# Designing an antibody Fv against a phage tail completion protein

The target is the tail completion protein of an uncultured Caudovirales phage.

Target sequence: MSELPTVYEFSTNVADAKPPQPLPTGEYRATVRGIEPAVSKSSGNQMAVISYFVSPDQYPADYVDGNPEGTTSNFYLSLVDNPRNIWLLKQMCEMHGVVASKRINLTEFMGQDVVVSVSHEDYQGMPQARFRPVRAV

Starting Fv, numbered sequentially along each chain: VH: QVQLVESGGGLVQPGRSLRLSCAASGFTFSSYFMHWVRQVPGKGLEWVSGISVIRGATVYADFVKGRFTIARDNAKNSLFLQMNSLRAEDTALYYCAKESYLDDNPVSWFDVWGQGTTVTVSS VL: AIQMTQSPSSLSASVGDRVTITCRTSQTISRSLNWYQQKPGKAPKLLIYDASNLQSGVPSRFSGSGYGTDFTLTISSLQPEDFATYFCQQYYDFPLAFGQGTKVEIK

The predicted pose of the binder on its target:
Amino acid sequence: MSELPTVYEFSTNVADAKPPQPLPTGEYRATVRGIEPAVSKSSGNQMAVISYFVSPDQYPADYVDGNPEGTTSNFYLSLVDNPRNIWLLKQMCEMHGVVASKRINLTEFMGQDVVVSVSHEDYQGMPQARFRPVRAV
Amino acid sequence: QVQLVESGGGLVQPGRSLRLSCAASGFTFSSYFMHWVRQVPGKGLEWVSGISVIRGATVYADFVKGRFTIARDNAKNSLFLQMNSLRAEDTALYYCAKESYLDDNPVSWFDVWGQGTTVTVSS
Amino acid sequence: AIQMTQSPSSLSASVGDRVTITCRTSQTISRSLNWYQQKPGKAPKLLIYDASNLQSGVPSRFSGSGYGTDFTLTISSLQPEDFATYFCQQYYDFPLAFGQGTKVEIK
Repeated sequence: MSELPTVYEFSTNVADAKPPQPLPTGEYRATVRGIEPAVSKSSGNQMAVISYFVSPDQYPADYVDGNPEGTTSNFYLSLVDNPRNIWLLKQMCEMHGVVASKRINLTEFMGQDVVVSVSHEDYQGMPQARFRPVRAV
Repeated sequence: QVQLVESGGGLVQPGRSLRLSCAASGFTFSSYFMHWVRQVPGKGLEWVSGISVIRGATVYADFVKGRFTIARDNAKNSLFLQMNSLRAEDTALYYCAKESYLDDNPVSWFDVWGQGTTVTVSS
Repeated sequence: AIQMTQSPSSLSASVGDRVTITCRTSQTISRSLNWYQQKPGKAPKLLIYDASNLQSGVPSRFSGSGYGTDFTLTISSLQPEDFATYFCQQYYDFPLAFGQGTKVEIK
């Protein structure tokens, strides 16, 4: 009881805290660390949410406030059954080394490596990093 | 601000070649599907070709397959259209167009257009 | 390729009129249709995406509807700045395609 302090000291002044800066724009090697089926609330469309991971050893030298364990961002893969989307889905499967066929097993995306493009998009006045897969490694 | 600027148009004889360029600025070029769309004066718009983000995969309108090649250079924020074996019917104003992207919906449109570059194919 | 037919090809109207333009497709495209406005010497500008969604900054007098093969763009009360050419565009399948256009002229 008396061994627990009521005053705590932190490595930086809490009053000076700033929001994390997004991963700088550019191309990075990313690994699929998650893929979950989902349904869009706004449209009811079927989709998969792919979590891409960029390791911290790829951070630019001036990106010093990034997560030291790496950076993850979600990408939304449409599963809508129309010809244009099926053509795009074929490109996604082939880029990730997933068999493009009548039946697609989303779990085959897990652990696959691709190159992603990182852009910044404003969300509620704050820039956020968005990952988009662009090619096979 | 987002901008697309086309160049490389001109007057050429049938059977010759031209290469169109489009310089992009104000957005992460490598993150967007890019297109060429043409317009014959006094007539409608005609989609020519597109190049995806994903794998740089290309698609072409039937009337230009085998003659035109779309390409992108993401390091230079540039889109290209190599136009070979030009015909009189290829005479048009050629637009560079950026496709929109929505995270959770496969809806898309051409949200930014350049001013266009004119190609005239005539003897 | 999906054929896109707009009606009418042109029309004359007065300020304040209700204007209706239709776009018909040779096969179902679900709701995968956009509407653009183009003024002389300018690139096309998006008005409506995904059949019925009004683009940001576009006046509420513009509306779109339709599903399948029949689509409509409506201007509820035509304004002087609305005299332009209007195009539908499908994004359901490659090759992408535009309608031939509808020119709206002042009467």

Nothing here is measured in a lab: every structure and every outcome is a computed prediction.

## Heavy-chain CDR1 and the two CDR3 loops

Assume heavy-chain T28→D is introduced. Is binding to the target predicted to drop?

Yes, it is predicted to drop, so the starting design remains the running best. In CDR1, the threonine rests against target S119. The aspartate keeps that contact and adds a hydrogen bond to target S117, while heavy-chain Y101 and D104 also gain contacts. These gains do not explain the decline. One possibility is that partly burying a charge costs more than the new hydrogen bond repays.

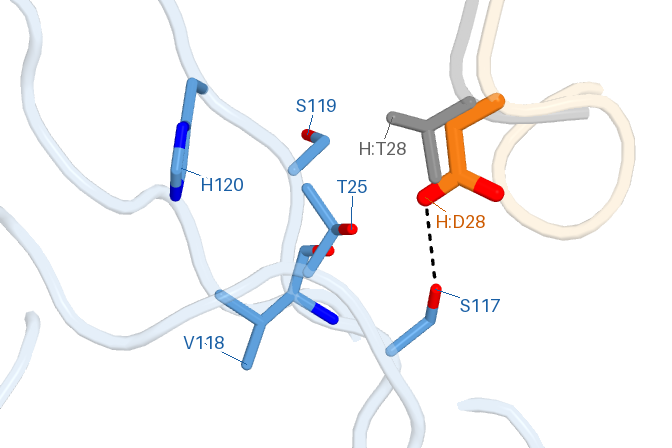
Heavy-chain T28→D near target S117 and S119, with the old side chain in gray, the new one in orange and target residues in blue. Here and below, any dashes link polar atoms that lie close in one sampled model; the description keeps to bonds found in a majority of the models.

In which direction does affinity move with heavy-chain D104→P + light-chain D93→E?

Predicted affinity moves downward, and neither change is kept. Both lie in CDR3 loops. The proline sits against target M47 and Y76, as the aspartate did, and the glutamate still touches target P83. Heavy-chain D103 even escapes a close approach to the like-charged target E121. The contacts offer no clear reason for the loss, and either change could be responsible.

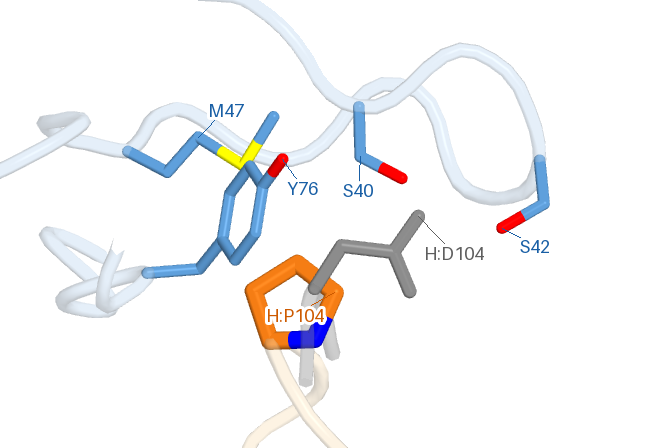
Heavy-chain D104→P beside target M47 and Y76.

Compared with the running best, does heavy-chain F33→M + light-chain F94→A improve binding?

No, predicted binding declines sharply, and the design is set aside. Before the changes, heavy-chain F33 lies against target W87 and L88, and light-chain F94 against target R84 and W87. Afterward, the binder cannot be placed on the target with confidence, so no new contacts can be described. Removing both rings around the same tryptophan plausibly dismantles a hydrophobic anchor, although their separate shares are unknown.

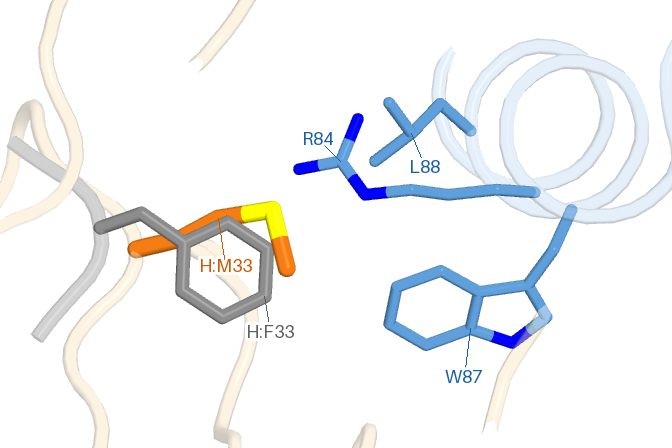
Heavy-chain F33→M with target R84, W87 and L88.

## Heavy-chain CDR3 and neighbouring loops

After heavy-chain V53→Q + D103→P, does the binder hold the target more or less avidly?

More avidly, by the prediction, and this design becomes the running best. In CDR2, the glutamine keeps the valine's contact with target V134. In CDR3, the aspartate touched target Y76 and formed a salt bridge with target R130, but also sat near the negative target E121. The proline packs against target Y76 and R130 with no charge conflict.

Relieving that repulsion and stiffening the loop may outweigh the lost salt bridge. Contacts shift elsewhere too, including a new hydrogen bond between heavy-chain S31 and target R132. Since the two changes arrive together, neither can claim the gain alone.

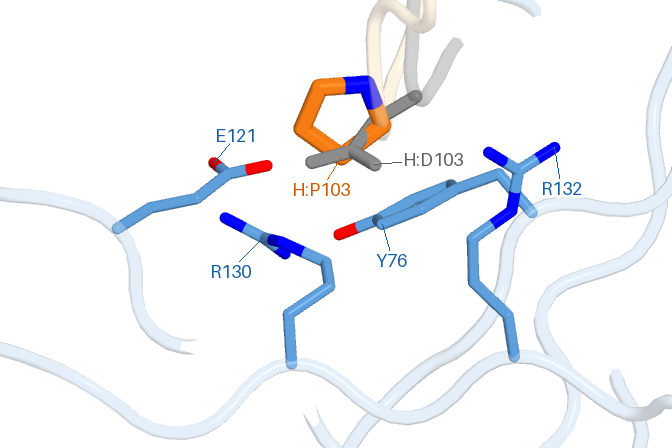
Heavy-chain D103→P among target Y76, E121, R130 and R132.

How does heavy-chain V107→T alter the interaction with the target?

It leaves the predicted interaction about the same, and the running best keeps its valine. This CDR3 side chain only grazes target N45, and the threonine makes no lasting contact. The two residues are similar in size and branching, so there is probably little to gain or lose at this peripheral site.

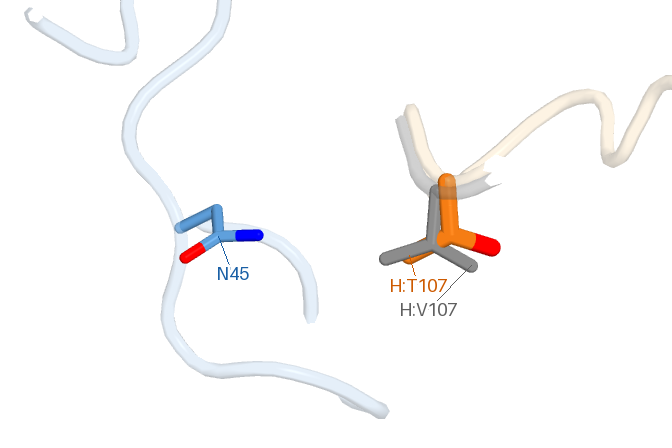
Heavy-chain V107→T near target N45.

Suppose heavy-chain F33→L + P103→E are introduced. Is binding predicted to drop?

Yes, a drop is predicted, and the running best stands. The leucine loses the phenylalanine's contact with target W87 and merely brushes target L88. The glutamate keeps the proline's packing against target Y76 and R130 and forms a salt bridge with the latter, but it brings a negative charge back beside target E121. Heavy-chain Y32 gains a hydrogen bond to target R132, while heavy-chain S31 loses one. Thinner aromatic packing, renewed repulsion or both could account for the result.

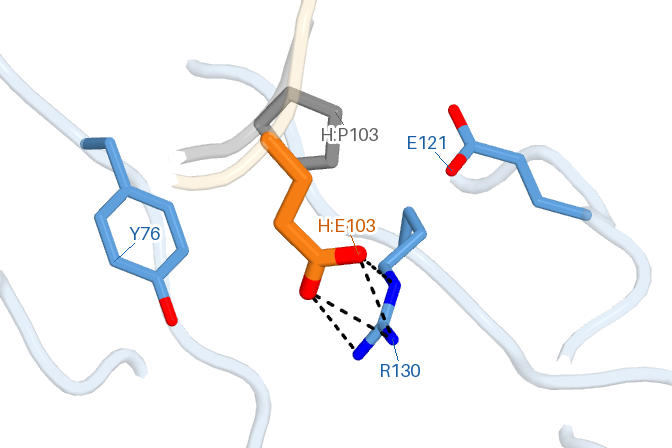
Heavy-chain P103→E with target Y76, E121 and R130.

Which way does affinity move with heavy-chain Q53→T + P103→D?

It moves downward in the prediction, so glutamine and proline stay. The threonine still touches target V134, but nearby heavy-chain R55 loses its backbone hydrogen bond to that residue. The aspartate touches target Y76 and restores the salt bridge to target R130, this time without a close approach to target E121. Repulsion therefore cannot be the whole story at heavy-chain position 103. Proline's effect on loop shape may matter, or the loss may come from CDR2.

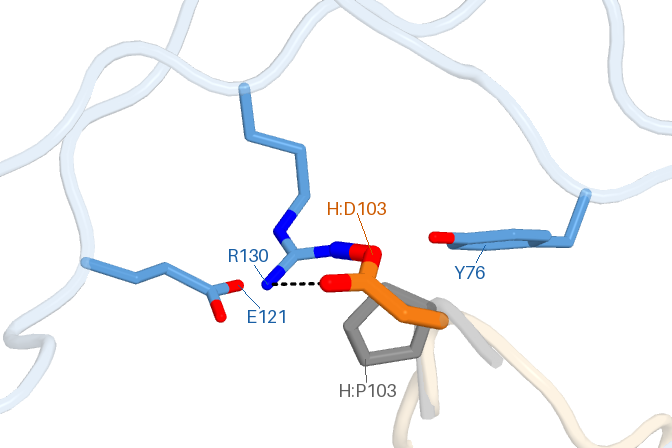
Heavy-chain P103→D with target Y76, E121 and R130.

## Around target W87 and R132

Does the light-chain F94→S design bind better than the running best?

No, its predicted binding declines, and the phenylalanine is retained. The ring lies against target R84 and W87, whereas the small, polar serine hardly reaches the arginine and misses the tryptophan. Heavy-chain R55 gains a salt bridge with target E94, but that does not rescue the design. Because this change stands alone, it supports the inference that light-chain position 94 needs a large, preferably aromatic, surface.

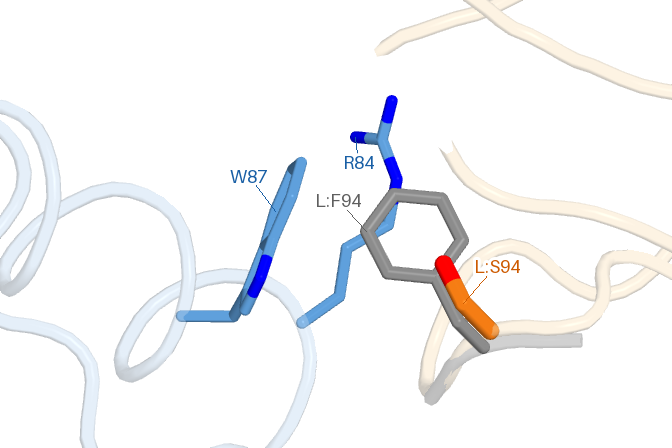
Light-chain F94→S beside target R84 and W87.

With heavy-chain A57→T + Y101→Q, is the target bound more or less avidly?

Less avidly, the prediction suggests, and both changes are dropped. In CDR2, the threonine keeps the alanine's packing against target W87 and Q91 and adds a hydrogen bond to the latter. In CDR3, the tyrosine lay against target F75 and R132, but the glutamine finds no stable partner. The missing ring is the likelier cause, though this pair of changes cannot establish that.

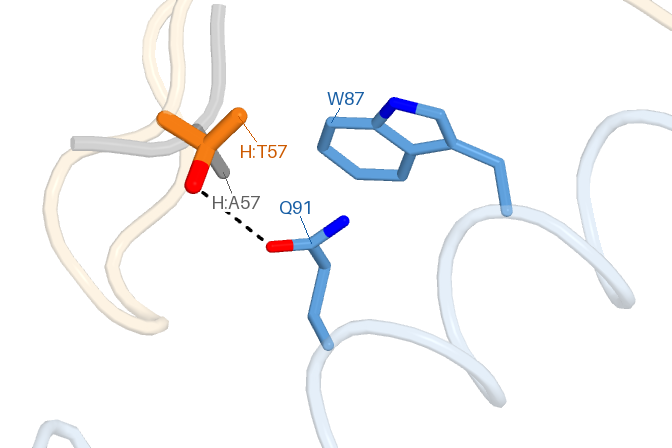
Heavy-chain A57→T against target W87 and Q91.

## The rim of the interface

What does light-chain S30→D + N53→K do to the interaction?

The interaction is predicted to strengthen, and this design becomes the running best. These positions lie in CDR1 and CDR2, and neither makes steady contact with the target before or after the change. The differences appear elsewhere: heavy-chain S52 reaches target W87, heavy-chain I54 reaches target M92, and heavy-chain R55 leaves the like-charged target R135 and hydrogen-bonds to target Q91. Heavy-chain Y101 loses touch with target F75. A small shift in docking or a longer-range electrostatic effect is possible, but no direct contact explains the gain.

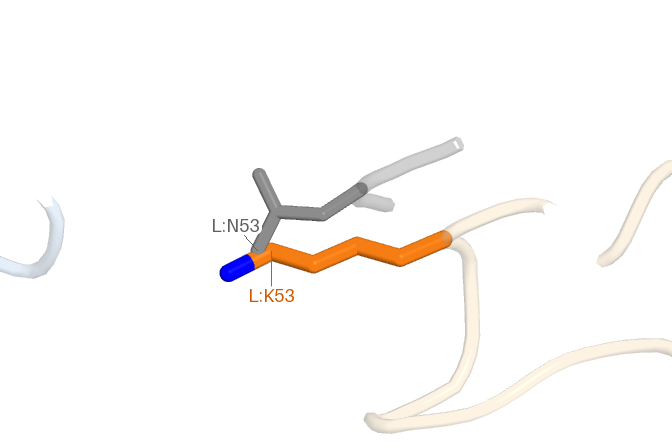
Light-chain N53→K, with no target residue close enough to be drawn.

Assume heavy-chain N105→D is introduced. Is binding predicted to drop?

No, it is predicted to rise, and the aspartate joins the running best. The CDR3 asparagine only skims target S43 and N45. The aspartate hydrogen-bonds to target S40, S42 and S43. A carboxylate is a strong hydrogen-bond acceptor, which probably suits this cluster of serine hydroxyls.

Heavy-chain Y32 also gains a hydrogen bond to target E121, and heavy-chain Q53 gains one to the backbone of target P133. Some packing is lost, including that of heavy-chain F33 on target L88. With only one change made, the net gain belongs to the aspartate.

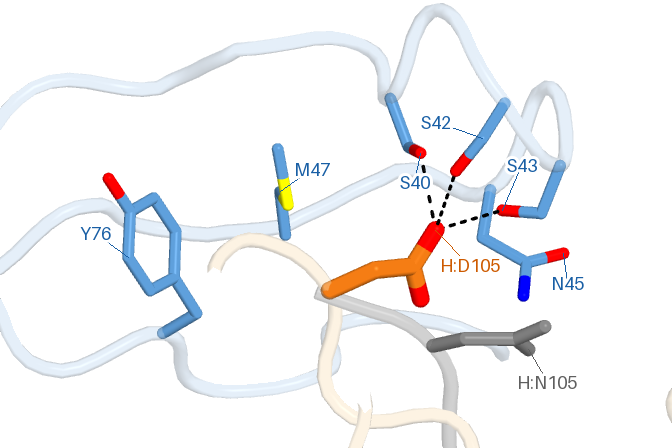
Heavy-chain N105→D by target S40, S42 and S43.

## Tyrosines and light-chain loops

In which direction does heavy-chain Y101→L move affinity?

Downward, as computed, so the tyrosine stays. Its ring packs against target R132, while the leucine holds no steady contact. Hydrogen bonds also disappear between heavy-chain Q53 and target P133, heavy-chain P103 and target R130, and light-chain R31 and target S43. Both glutamine and leucine lose the arginine contact here, which suggests that a flat aromatic face serves better than either polarity or hydrophobicity alone.

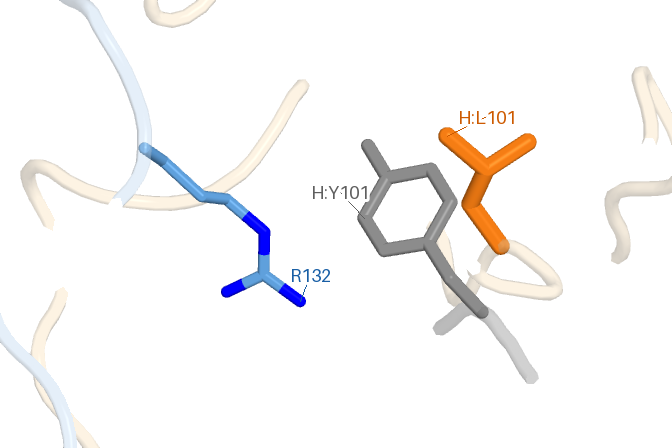
Heavy-chain Y101→L near target R132.

Against the running best, does heavy-chain Y32→D + light-chain Y92→Q improve binding?

No, binding is predicted to decline, and both tyrosines are retained. Heavy-chain Y32 packs against target S119 and R132 and hydrogen-bonds to target E121 and R132. The shorter aspartate scarcely reaches the arginine, despite its opposite charge.

In the light chain, the glutamine keeps the backbone hydrogen bond to target R84 and the packing on target N82. It adds a hydrogen bond to that asparagine but loses contact with target P83. The heavy-chain loss looks greater, though the two effects cannot be separated.

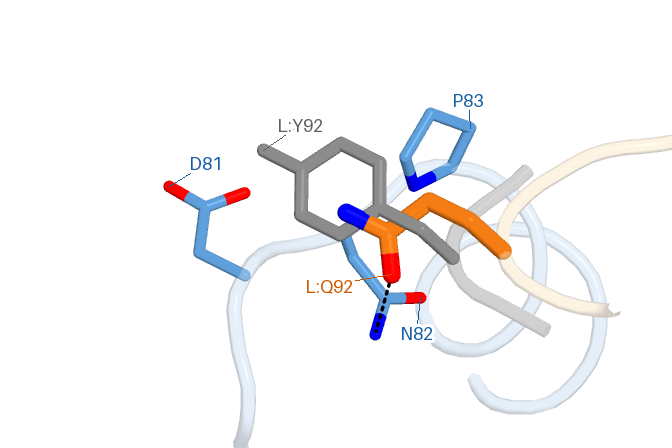
Light-chain Y92→Q beside target D81, N82 and P83.

After light-chain R31→S + D93→P, does the binder hold the target more or less avidly?

Far less avidly, according to the prediction, and the running best is unchanged. The CDR1 arginine hydrogen-bonds to target N45 and the backbone of target S43, while the CDR3 aspartate rests on target P83. With both replaced, no reliable binding arrangement emerges. Serine probably lacks the arginine's reach, and proline may distort the loop between light-chain Y92 and F94. Either or both could be at fault.

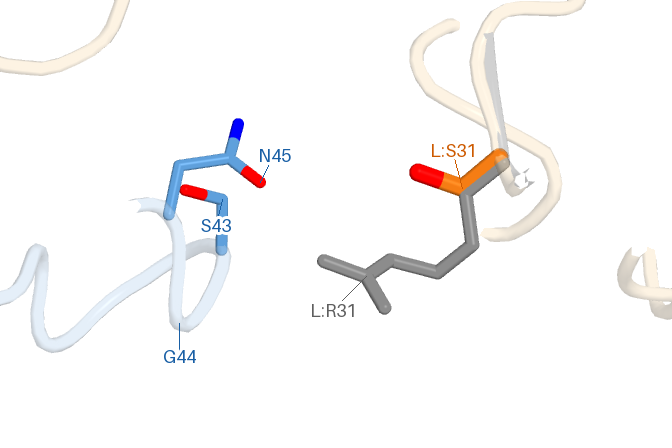
Light-chain R31→S, overlaid on the earlier design's pose, with target S43, G44 and N45.

## What the target wants from a binder

The best design overall carries heavy-chain V53→Q + D103→P + N105→D and light-chain S30→D + N53→K. Its interface is modelled with confidence, and it is predicted to bind far better than the starting design.

Final Fv: VH: QVQLVESGGGLVQPGRSLRLSCAASGFTFSSYFMHWVRQVPGKGLEWVSGISQIRGATVYADFVKGRFTIARDNAKNSLFLQMNSLRAEDTALYYCAKESYLPDDPVSWFDVWGQGTTVTVSS VL: AIQMTQSPSSLSASVGDRVTITCRTSQTIDRSLNWYQQKPGKAPKLLIYDASKLQSGVPSRFSGSGYGTDFTLTISSLQPEDFATYFCQQYYDFPLAFGQGTKVEIK

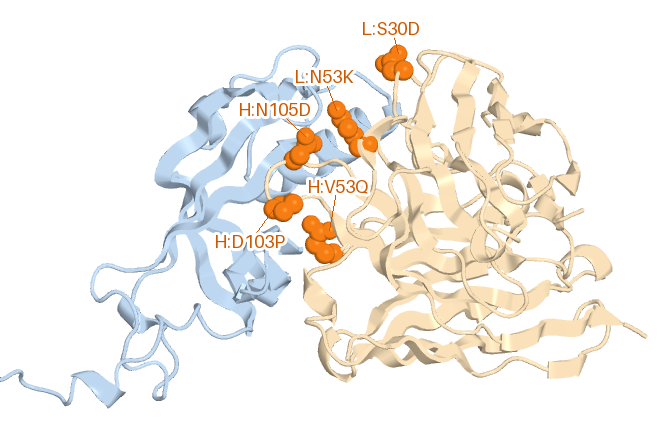
The final complex, with the target in pale blue, the binder in pale orange and the side chains that differ from the start as orange spheres.

The predictions favor aromatic side chains at two sites. Light-chain F94 and heavy-chain F33 flank target W87, supported by heavy-chain I54, A57 and V59 along the same target helix, and by light-chain Y92 at target N82 to R84. Heavy-chain Y101 and Y32 lie against target R132. Single changes support light-chain F94 and heavy-chain Y101 directly, while the evidence for the other rings comes from paired changes.

At the target's S40, S42 and S43, the predictions favor an aspartate at heavy-chain position 105. Light-chain R31 offers a long hydrogen-bond donor nearby, and light-chain K53, carried forward with light-chain D30, reaches the backbone of target S42 in the final model. Heavy-chain Q53 and P103 are favored as a pair, hydrogen-bonding to target P133 and R130 respectively.

The predictions argue against shrinking the aromatic anchors or placing aspartate at heavy-chain position 28. With less certainty, they also discourage acids at heavy-chain position 103, proline at heavy-chain 104 or light-chain 93, and shortening light-chain R31. An added hydrogen bond or salt bridge does not by itself promise better predicted binding, especially when the same design gives up an aromatic contact.